Single substitutions in a nanobody modelled against a Deinococcus metallophosphoesterase

The target was a metallophosphoesterase from Deinococcus, possibly one domain of the full protein. The site comprised parts of its helices and strands together with neighbouring loops.

Target sequence: MRLAVFGDVHGNRFALEAVLEDIRQSAPDAVLNLGDSVWGAADPAGAWALQAEHAPVTVRGNTDERVAGMRPGKERMRSWLLAQLPASVPGTLAVLPTFVDTADGEVRAAHGSPRSPWEDLLLTEEGEHTRPAHFKELRERLGNFTFDSGGRVCIVGHTHHEMLAVVDGVTVVNAGPVSRQKDGLPLAR

Starting nanobody (VHH) sequence: QVQLQESGGGLVQAGGSLRLSCAASGTTISSYYMGWYRQAPGKERELVAGISSYGITGYADSVKSRFTISRDNAKNTVYLQMNSLKPEDTAVYYCAAGKGQFAPPDYWGQGTQVTVSS

The two are predicted to dock like this:
Amino acid sequence: MRLAVFGDVHGNRFALEAVLEDIRQSAPDAVLNLGDSVWGAADPAGAWALQAEHAPVTVRGNTDERVAGMRPGKERMRSWLLAQLPASVPGTLAVLPTFVDTADGEVRAAHGSPRSPWEDLLLTEEGEHTRPAHFKELRERLGNFTFDSGGRVCIVGHTHHEMLAVVDGVTVVNAGPVSRQKDGLPLAR
Amino acid sequence: QVQLQESGGGLVQAGGSLRLSCAASGTTISSYYMGWYRQAPGKERELVAGISSYGITGYADSVKSRFTISRDNAKNTVYLQMNSLKPEDTAVYYCAAGKGQFAPPDYWGQGTQVTVSS
């Protein structure tokens, strides 16, 4: 199975158009959207319309929760976005899953981590510094997605940092702002 | 004429299990995003579980690890296995078919009642 994975569109219709053309040329079996679909200044309405038209399977990102009204703060930006988006958008984003599974449970995709779009799977903040997560932290954040349960690959975005780790036979990967196709995991862009 | 028919609902005690079925007629479901939605009294309808045409699954936070969606394209049917049921799961459950998550489903079933008693 070949998956195209993109995310962190942040309302950038122009970047999304380029990514969708790359995806069309690669002809993947399925397309995943890791969330953060509209929170940005470029063209939120256009980006929404393209995502609705192409209908990728989508997970909820952390800024999607802000658009949905699930988080306090950033009200001026939220109001500006809502003025440009269909009235249905907050409700649509609120019900997106925080993770999705494919390949008979072998692949899990999430925005930040399977537990939360606000949690980095592969990075841990310590004071003013950020470090790679320890194996114990990775196990905790992966939860029941284990080799013994049939899990093989977990794909995340959020941090915009390409990273890869292997823990207890499970590969965890951050697709970054641009993912290369590798081992049946196609471009995310 | 496309029709979606849910079955398998009923009354169950907390901690119990139910399996919902959604049989489709008038089209094949193989190309559709299929979803189970629920609506409790006084609440808006919410997506509980979804499955893409390629078998990508996703779940609402409230039902993760307890519910499992599956599809059998040969039988033109979608299932929702509901385990460890809680009184909060009490709702009318609807099967739906559409293009994806960002647009309203094209077709809805009539719904089946699930009631979880404490």
């Amino acid at each position: 199975m070949r998956l195209a994975v993109f995310g962190d569109v942040h309302g950038n219709r122009f970047a999304l158009e380029a990514v969708l053309e790359d995806i069309r040329q690669s002809a993947p079996d399925a397309v995943l959207n890791l969330g953060d679909s509209v929170w940005g200044a470029a063209d939120p309405a256009g980006a929404w319309a393209l995502q609705a038209e192409h209908a990728p399977v989508t997970v909820r990102g952390n800024t999607d929760e802000r658009v949905a009204g699930m988080r306090p703060g950033k009200e001026r930006m939220r109001s500006w976005l809502l003025a440009q988006l269909p009235a249905s958008v907050p409700g649509t984003l609120a019900v997106l899953p925080t993770f999705v599974d494919t390949a008979d449970g072998e692949v899990r995709a999430a925005h930040g981590s399977p537990r939360s779009p606000w949690e980095d799977l592969l990075l841990t903040e310590e004071g003013e510094h950020t470090r790679p997560a320890h194996f114990k932290e990775l196990r905790e954040r992966l939860g029941n997605f284990t080799f013994d349960s049939g899990g093989r690959v977990c794909i995340v975005g959020h941090t915009h940092h390409e990273m890869l780790a292997v823990v207890d036979g499970v590969t965890v990967v951050n697709a970054g702002p641009v993912s290369r196709q590798k081992d049946g995991l196609p471009l995310a862009r | 004429q496309v029709q979606l028919q849910e079955s398998g609902g009923g009354l169950v005690q907390a901690g119990g299990s139910l399996r919902l079925s959604c049989a489709a007629s008038g089209t094949t479901i193989s190309s559709y995003y299929m979803g189970w939605y629920r609506q409790a009294p006084g609440k808006e309808r919410e997506l509980v579980a979804g499955i893409s045409s390629y078998g990508i699954t996703g779940y609402a936070d409230s039902v993760k690890s307890r519910f499992t969606i599956s599809r059998d394209n040969a039988k033109n049917t979608v299932y929702l296995q509901m385990n460890s049921l809680k009184p909060e799961d009490t709702a009318v459950y609807y099967c739906a078919a559409g293009k994806g998550q960002f647009a309203p489903p094209d077709y809805w079933g009539q719904g089946t009642q699930v009631t979880v008693s404490s």

Nothing was measured in the laboratory: all structures and outcomes were computed. Numbering was sequential along each chain and followed no antibody scheme. Each round made one substitution in the template, meaning the best binder so far.

At the start, binder Tyr54 and Ile56 in the CDR2 loop lay against target Asp29 and a largely hydrophobic patch around target Val57, respectively. Binder Gln101 and Phe102 in CDR3 both met target Thr58 and Leu96. The binder framework added contacts through Leu47, Asp61 and Lys64.

In round 1, the binder was modified with glutamate in place of Gly100, and its predicted affinity fell sharply. This CDR3 glycine had only grazed target Ala55, and the variant could not be placed reliably. The loop may have needed glycine's flexibility or small size.

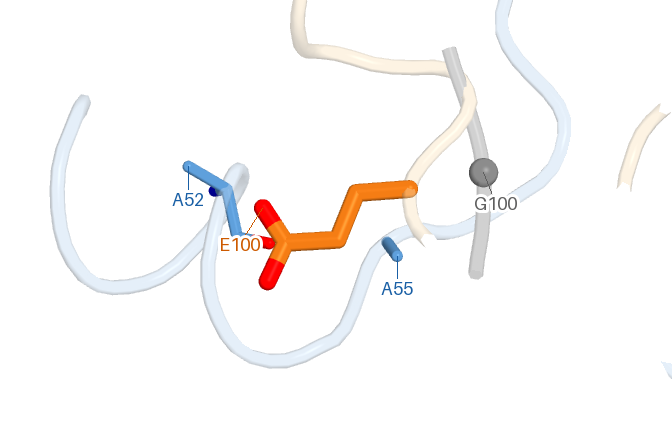
Glutamate in place of Gly100 near target Ala52 and Ala55, with the old residue gray, the new one orange and the target's residues blue. Here and below, any dashes link polar atoms that lie close in one sampled model; a bond that most other predictions lack is treated as absent in the text.

The round 2 variant, with lysine in place of Gly55 in CDR2, showed much better predicted binding and became the template. Glycine had made no consistent contact, and lysine only brushed target Asp101 and Thr102. Binder Leu47 and Phe102 lost their contacts with target Val95 and Leu96, respectively. Attraction to the nearby aspartate may have helped, but the contacts did not explain so large a gain.

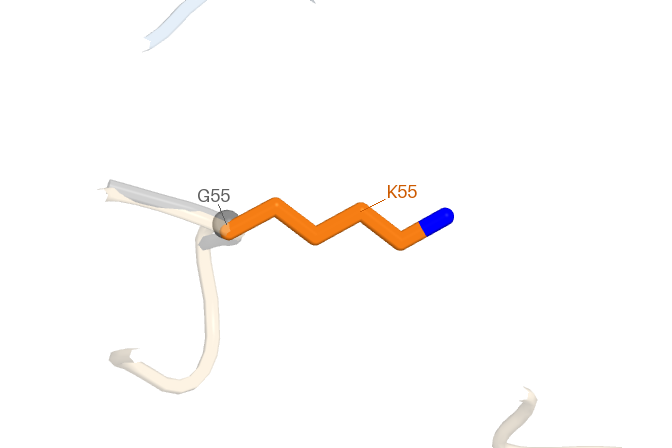
Lysine in place of Gly55, with no target residue close enough to be drawn.

According to the model, leucine in place of Gln101 greatly decreased binding in round 3. The glutamine had rested against target Val57, Thr58 and Leu96 and formed a hydrogen bond to the Thr58 backbone. The variant had no dependable binding position, possibly because a leucine side chain cannot form such a bond.

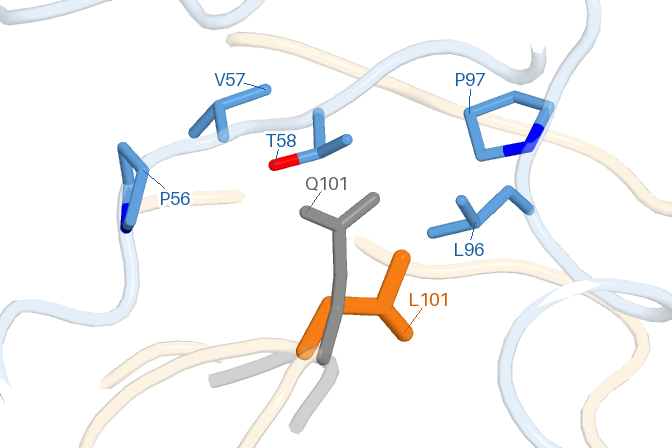
Leucine in place of Gln101, with target Val57, Thr58 and Leu96.

Round 4 put tyrosine in place of Lys99 in CDR3; relative to the template, predicted binding deteriorated. The hydrogen bond to the backbone of target Glu53 survived, the ring added contact with target Ala55, and binder Phe102 reached target Thr92. These contacts did not account for the decline, which might have reflected the lost positive charge near Glu53.

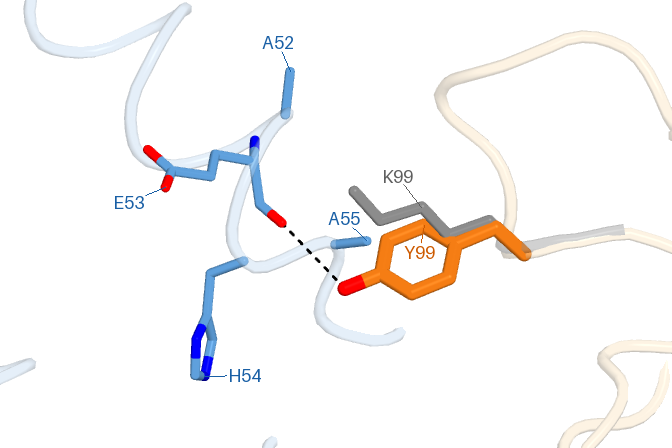
Tyrosine in place of Lys99, with target Glu53 and Ala55.

In round 5, the binder received arginine in place of Phe102, and its expected affinity dropped steeply. The ring had nestled against target Trp48, Gln51, Ala52 and Thr58, whereas the variant gave no trustworthy complex. A flexible, charged side chain probably suited this partly nonpolar surface poorly.

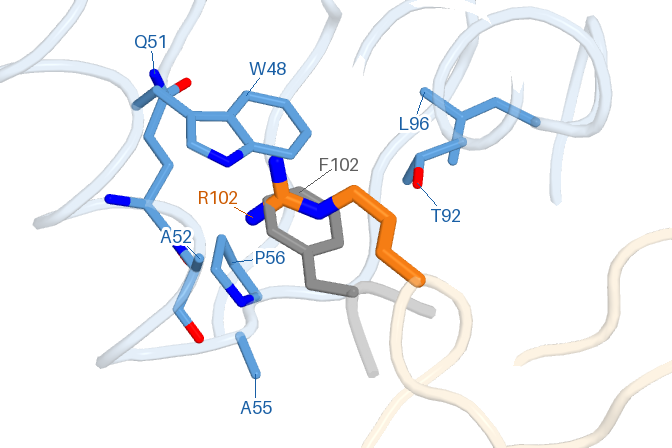
Arginine in place of Phe102, laid onto the earlier design's pose, with target Trp48, Gln51 and Ala52.

The round 6 variant, with leucine in place of Thr57 in CDR2, showed far poorer predicted binding. Threonine had shared a backbone-to-backbone hydrogen bond with target Asp101, and the variant's placement was uncertain. Unlike leucine, threonine branches at its beta carbon, which favors an extended backbone and may have supported this pairing.

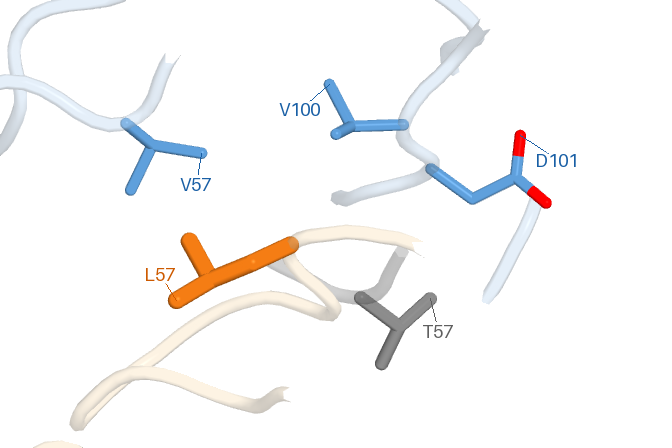
Leucine in place of Thr57, laid onto the earlier design's pose, with target Val57, Val100 and Asp101.

In the model for round 7, tyrosine in place of Gln101 strongly decreased binding. The ring kept contact with target Val57 and Leu96 and reached Pro97, but both the packing and the hydrogen bond at target Thr58 disappeared. A larger side chain apparently could not compensate for that polar link.

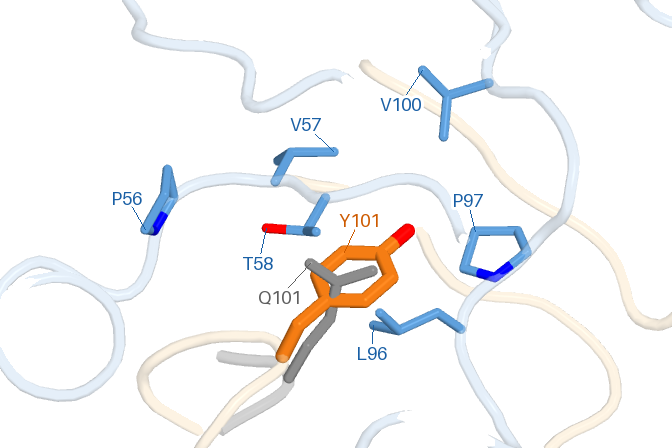
Tyrosine in place of Gln101, with target Val57, Thr58, Leu96 and Pro97.

Round 8 introduced threonine in place of Phe102; computed binding was weaker than the template's. Threonine still touched target Trp48 and formed a hydrogen bond to the backbone of target Gln51, while binder Leu47 regained target Val95. Packing against target Gln51, Ala52 and Thr58 was lost, suggesting that the ring's breadth mattered more than the new bond.

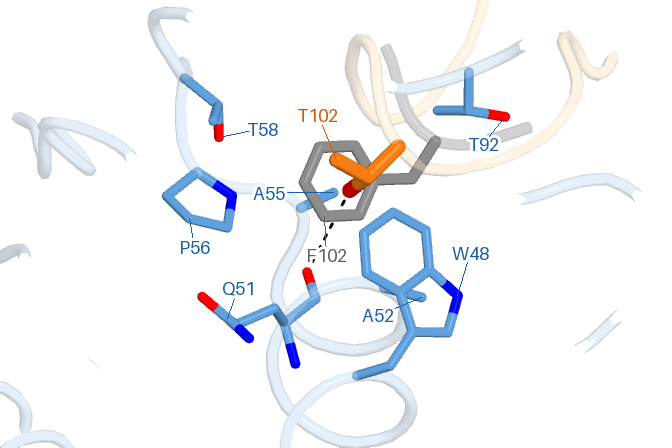
Threonine in place of Phe102, with target Trp48, Gln51, Ala52 and Thr58.

In round 9, the binder was modified with glutamate in place of Tyr54, and its predicted affinity rose. Tyrosine had contacted target Met1, Asp29 and Ala30, with a hydrogen bond to the Asp29 backbone. Glutamate kept only Ala30, and binder Gln101 stopped packing against target Thr58, so the contacts left the gain unexplained. The variant, carrying Glu54 and Lys55, became the template.

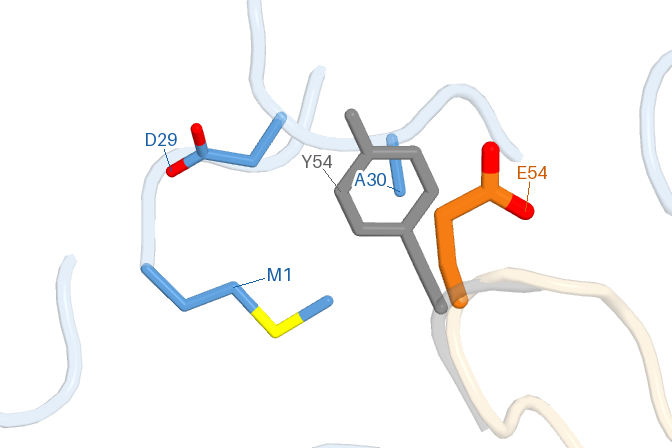
Glutamate in place of Tyr54, with target Met1, Asp29 and Ala30.

The round 10 variant, with proline in place of Gly58 in CDR2, showed much poorer modelled binding. Glycine had skimmed target Pro97, Phe99 and Val100. Proline sat against target Val57, Pro97 and Val100, and binder Gln101 recovered its packing with target Thr58. The loss despite closer contact suggested that proline constrained the backbone unfavorably beside binder Thr57.

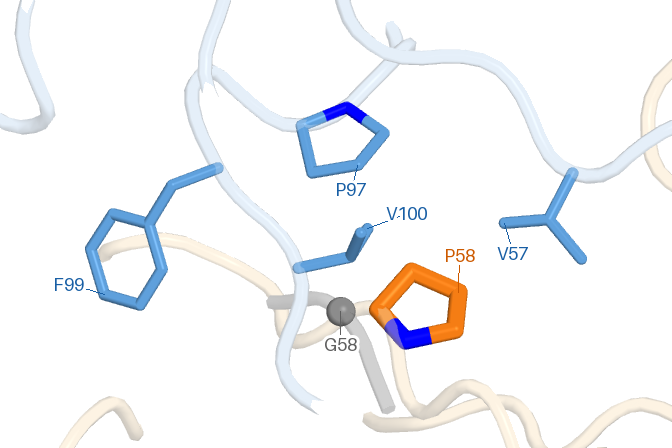
Proline in place of Gly58, with target Val57, Pro97, Phe99 and Val100.

According to the model, valine in place of Tyr59 left binding essentially unaffected in round 11, and the template was retained. Either residue made only glancing contact with target Pro97, so the ring at this CDR2 position seemed to contribute little.

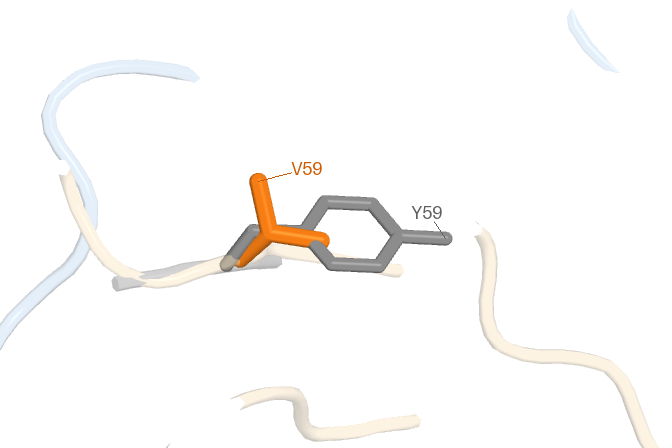
Valine in place of Tyr59, with no target residue near enough to be drawn.

Round 12 put tyrosine in place of Phe102; predicted binding improved, and the variant became the template. Phenylalanine had lain against target Trp48, Ala52, Ala55 and Thr58. Tyrosine kept these contacts, added target Gln51 and Pro56, and formed hydrogen bonds to target Asn33 and Thr58. Binder Gln101 also packed against Thr58 again. The hydroxyl probably supplied polar bonds while the ring preserved the coverage that threonine had lacked.

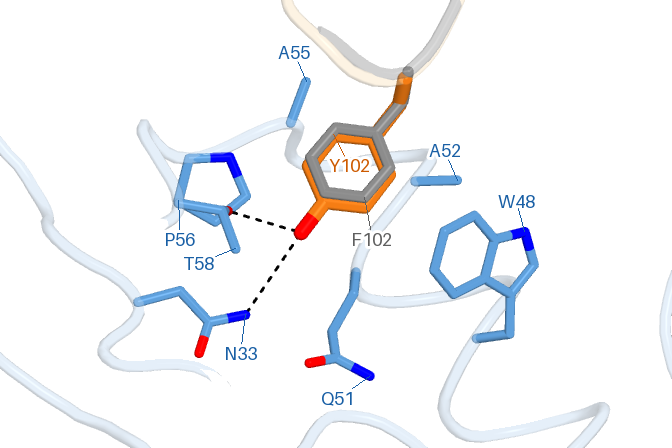
Tyrosine in place of Phe102, with target Asn33, Trp48, Pro56 and Thr58.

In round 13, the binder received aspartate in place of Glu54, and its expected affinity held roughly steady. Both acidic residues rested against target Ala30, suggesting that the difference in length mattered little. The template kept glutamate.

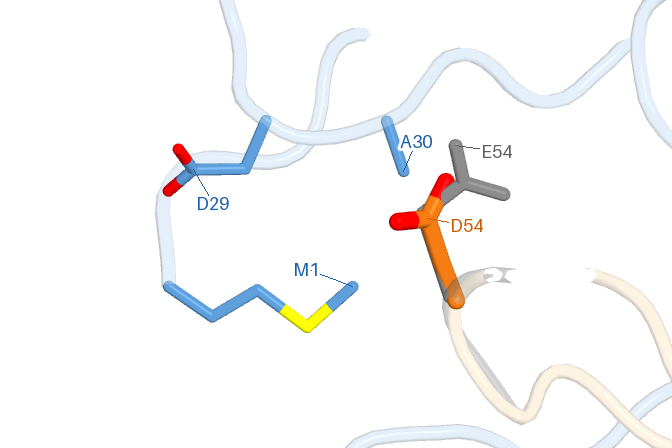
Aspartate in place of Glu54, with target Met1, Asp29 and Ala30.

The round 14 variant, with isoleucine in place of Thr57, showed about the same predicted binding and was not carried forward. The backbone hydrogen bond with target Asp101 persisted. Taken with the leucine result, this suggested that beta-branching, which isoleucine shares with threonine, mattered more than the hydroxyl.

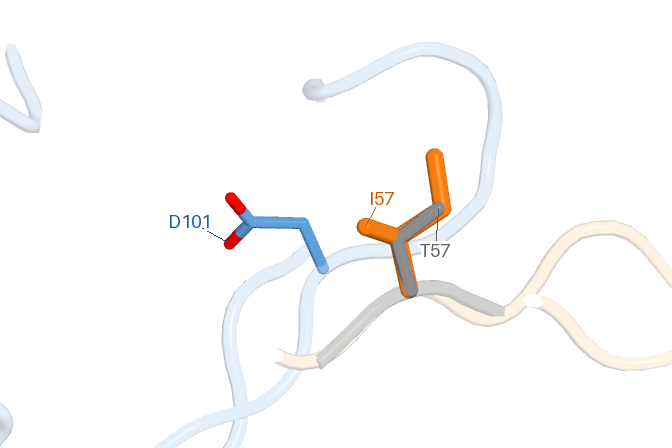
Isoleucine in place of Thr57, with target Asp101.

In the model for round 15, threonine in place of Ile56 left binding largely unaffected, and the template stayed. Isoleucine had covered target Leu32, Val57, Val100 and Thr102. Threonine gave up Leu32, and binder Tyr102 lost target Pro56, but a new hydrogen bond from the threonine to target Thr102 may have offset these losses.

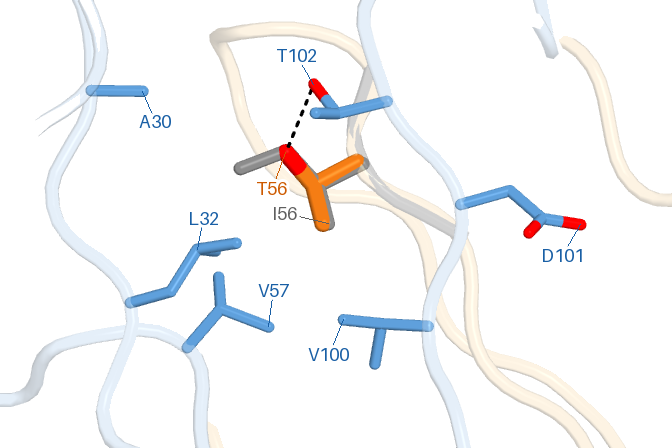
Threonine in place of Ile56, with target Leu32, Val57, Val100 and Thr102.

Round 16 introduced asparagine in place of Ile56; relative to the template, predicted binding deteriorated severely. Where isoleucine had occupied the hydrophobic patch, the variant yielded no reliable arrangement. Asparagine lacks the beta-branch and methyl group common to isoleucine and threonine, and probably fitted the target's valines poorly.

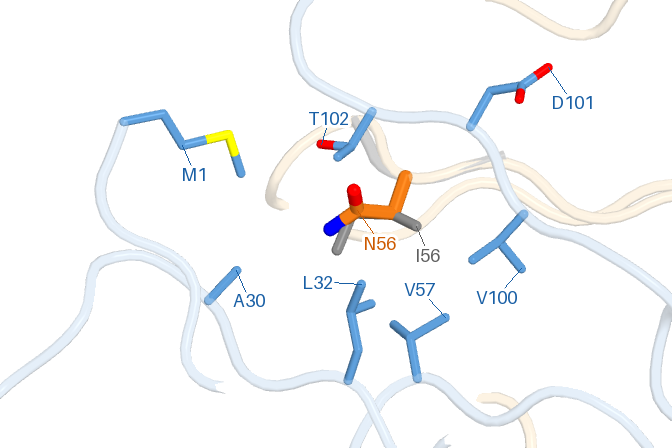
Asparagine in place of Ile56, laid onto the earlier design's pose, with target Leu32, Val57, Val100 and Thr102.

In round 17, the binder was modified with asparagine in place of Ser52 in CDR2, and its computed affinity fell sharply. Serine had scarcely reached target Val57, whereas asparagine lay against it. A larger polar group beside this nonpolar residue may have caused crowding or been costly to bury.

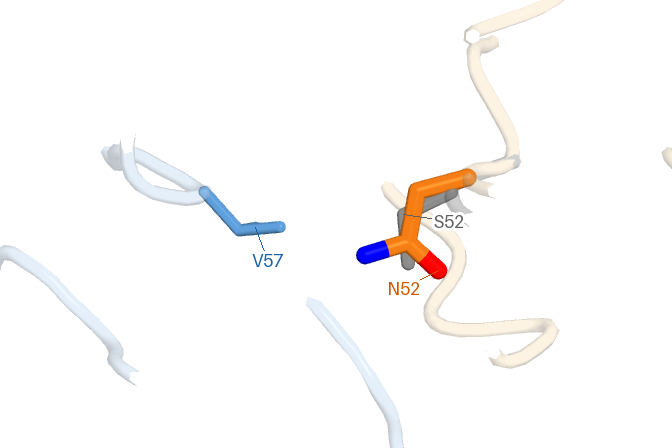
Asparagine in place of Ser52, with target Val57.

The round 18 variant, with isoleucine in place of Gln101, showed poorer predicted binding. Isoleucine kept target Leu96 and gained target Val95, but lost the packing and backbone hydrogen bond at target Thr58. As with leucine and tyrosine, the missing glutamine amide was a plausible cause.

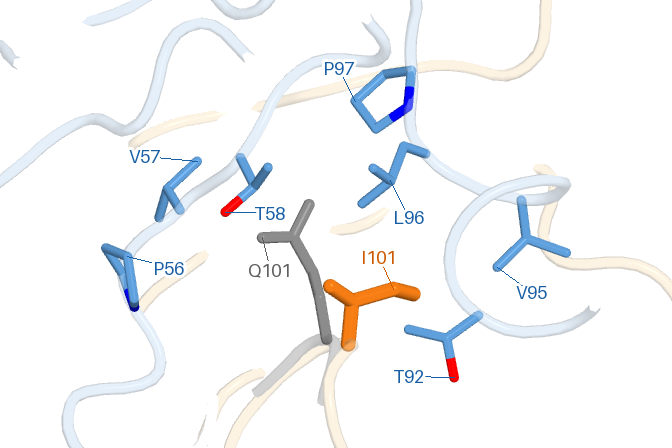
Isoleucine in place of Gln101, with target Thr58, Val95 and Leu96.

The best design overall was that of round 12, with glutamate in place of Tyr54, lysine in place of Gly55 and tyrosine in place of Phe102. It was predicted to bind far better than the starting nanobody, and its interface was modelled with confidence.

Final sequence: QVQLQESGGGLVQAGGSLRLSCAASGTTISSYYMGWYRQAPGKERELVAGISSEKITGYADSVKSRFTISRDNAKNTVYLQMNSLKPEDTAVYYCAAGKGQYAPPDYWGQGTQVTVSS

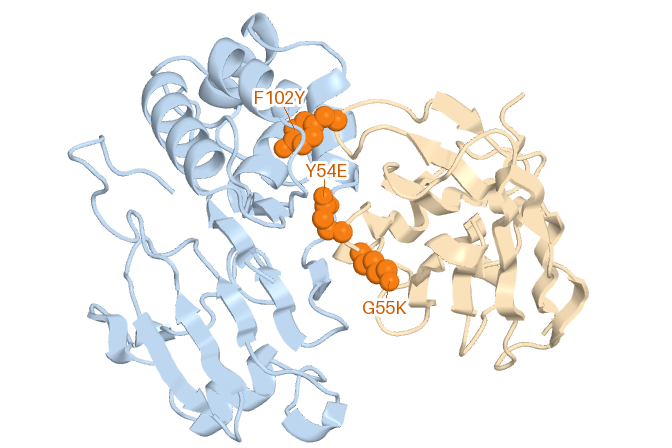
The whole final complex, with the target pale blue, the binder pale orange and the side chains that differ from the start as orange spheres.

In CDR3, the predictions favored an aromatic ring at binder position 102 against the helical surface around target Trp48, preferably tyrosine, which also bonded to target Asn33 and Thr58. They favored glutamine at position 101, bonded to the target Thr58 backbone, and lysine over tyrosine at position 99.

In CDR2, they favored isoleucine or threonine both at position 56, against target Val57 and Val100, and at position 57, whose backbone paired with target Asp101. An acidic residue at 54 and lysine at 55 were also preferred, for less evident reasons. In the binder framework, Asp61 formed a salt bridge with target Arg60 and Lys64 a hydrogen bond to target Thr98, although neither was varied.

The predictions disfavored asparagine at binder positions 52 and 56, leucine at 57, proline at 58, glutamate at 100, hydrophobic or aromatic replacements at 101, and arginine or threonine at 102. Added contact alone was a poor guide to predicted binding, and the favored designs kept the aromatic and hydrophobic packing together with the hydrogen bonds to the backbone of target Thr58 and Asp101.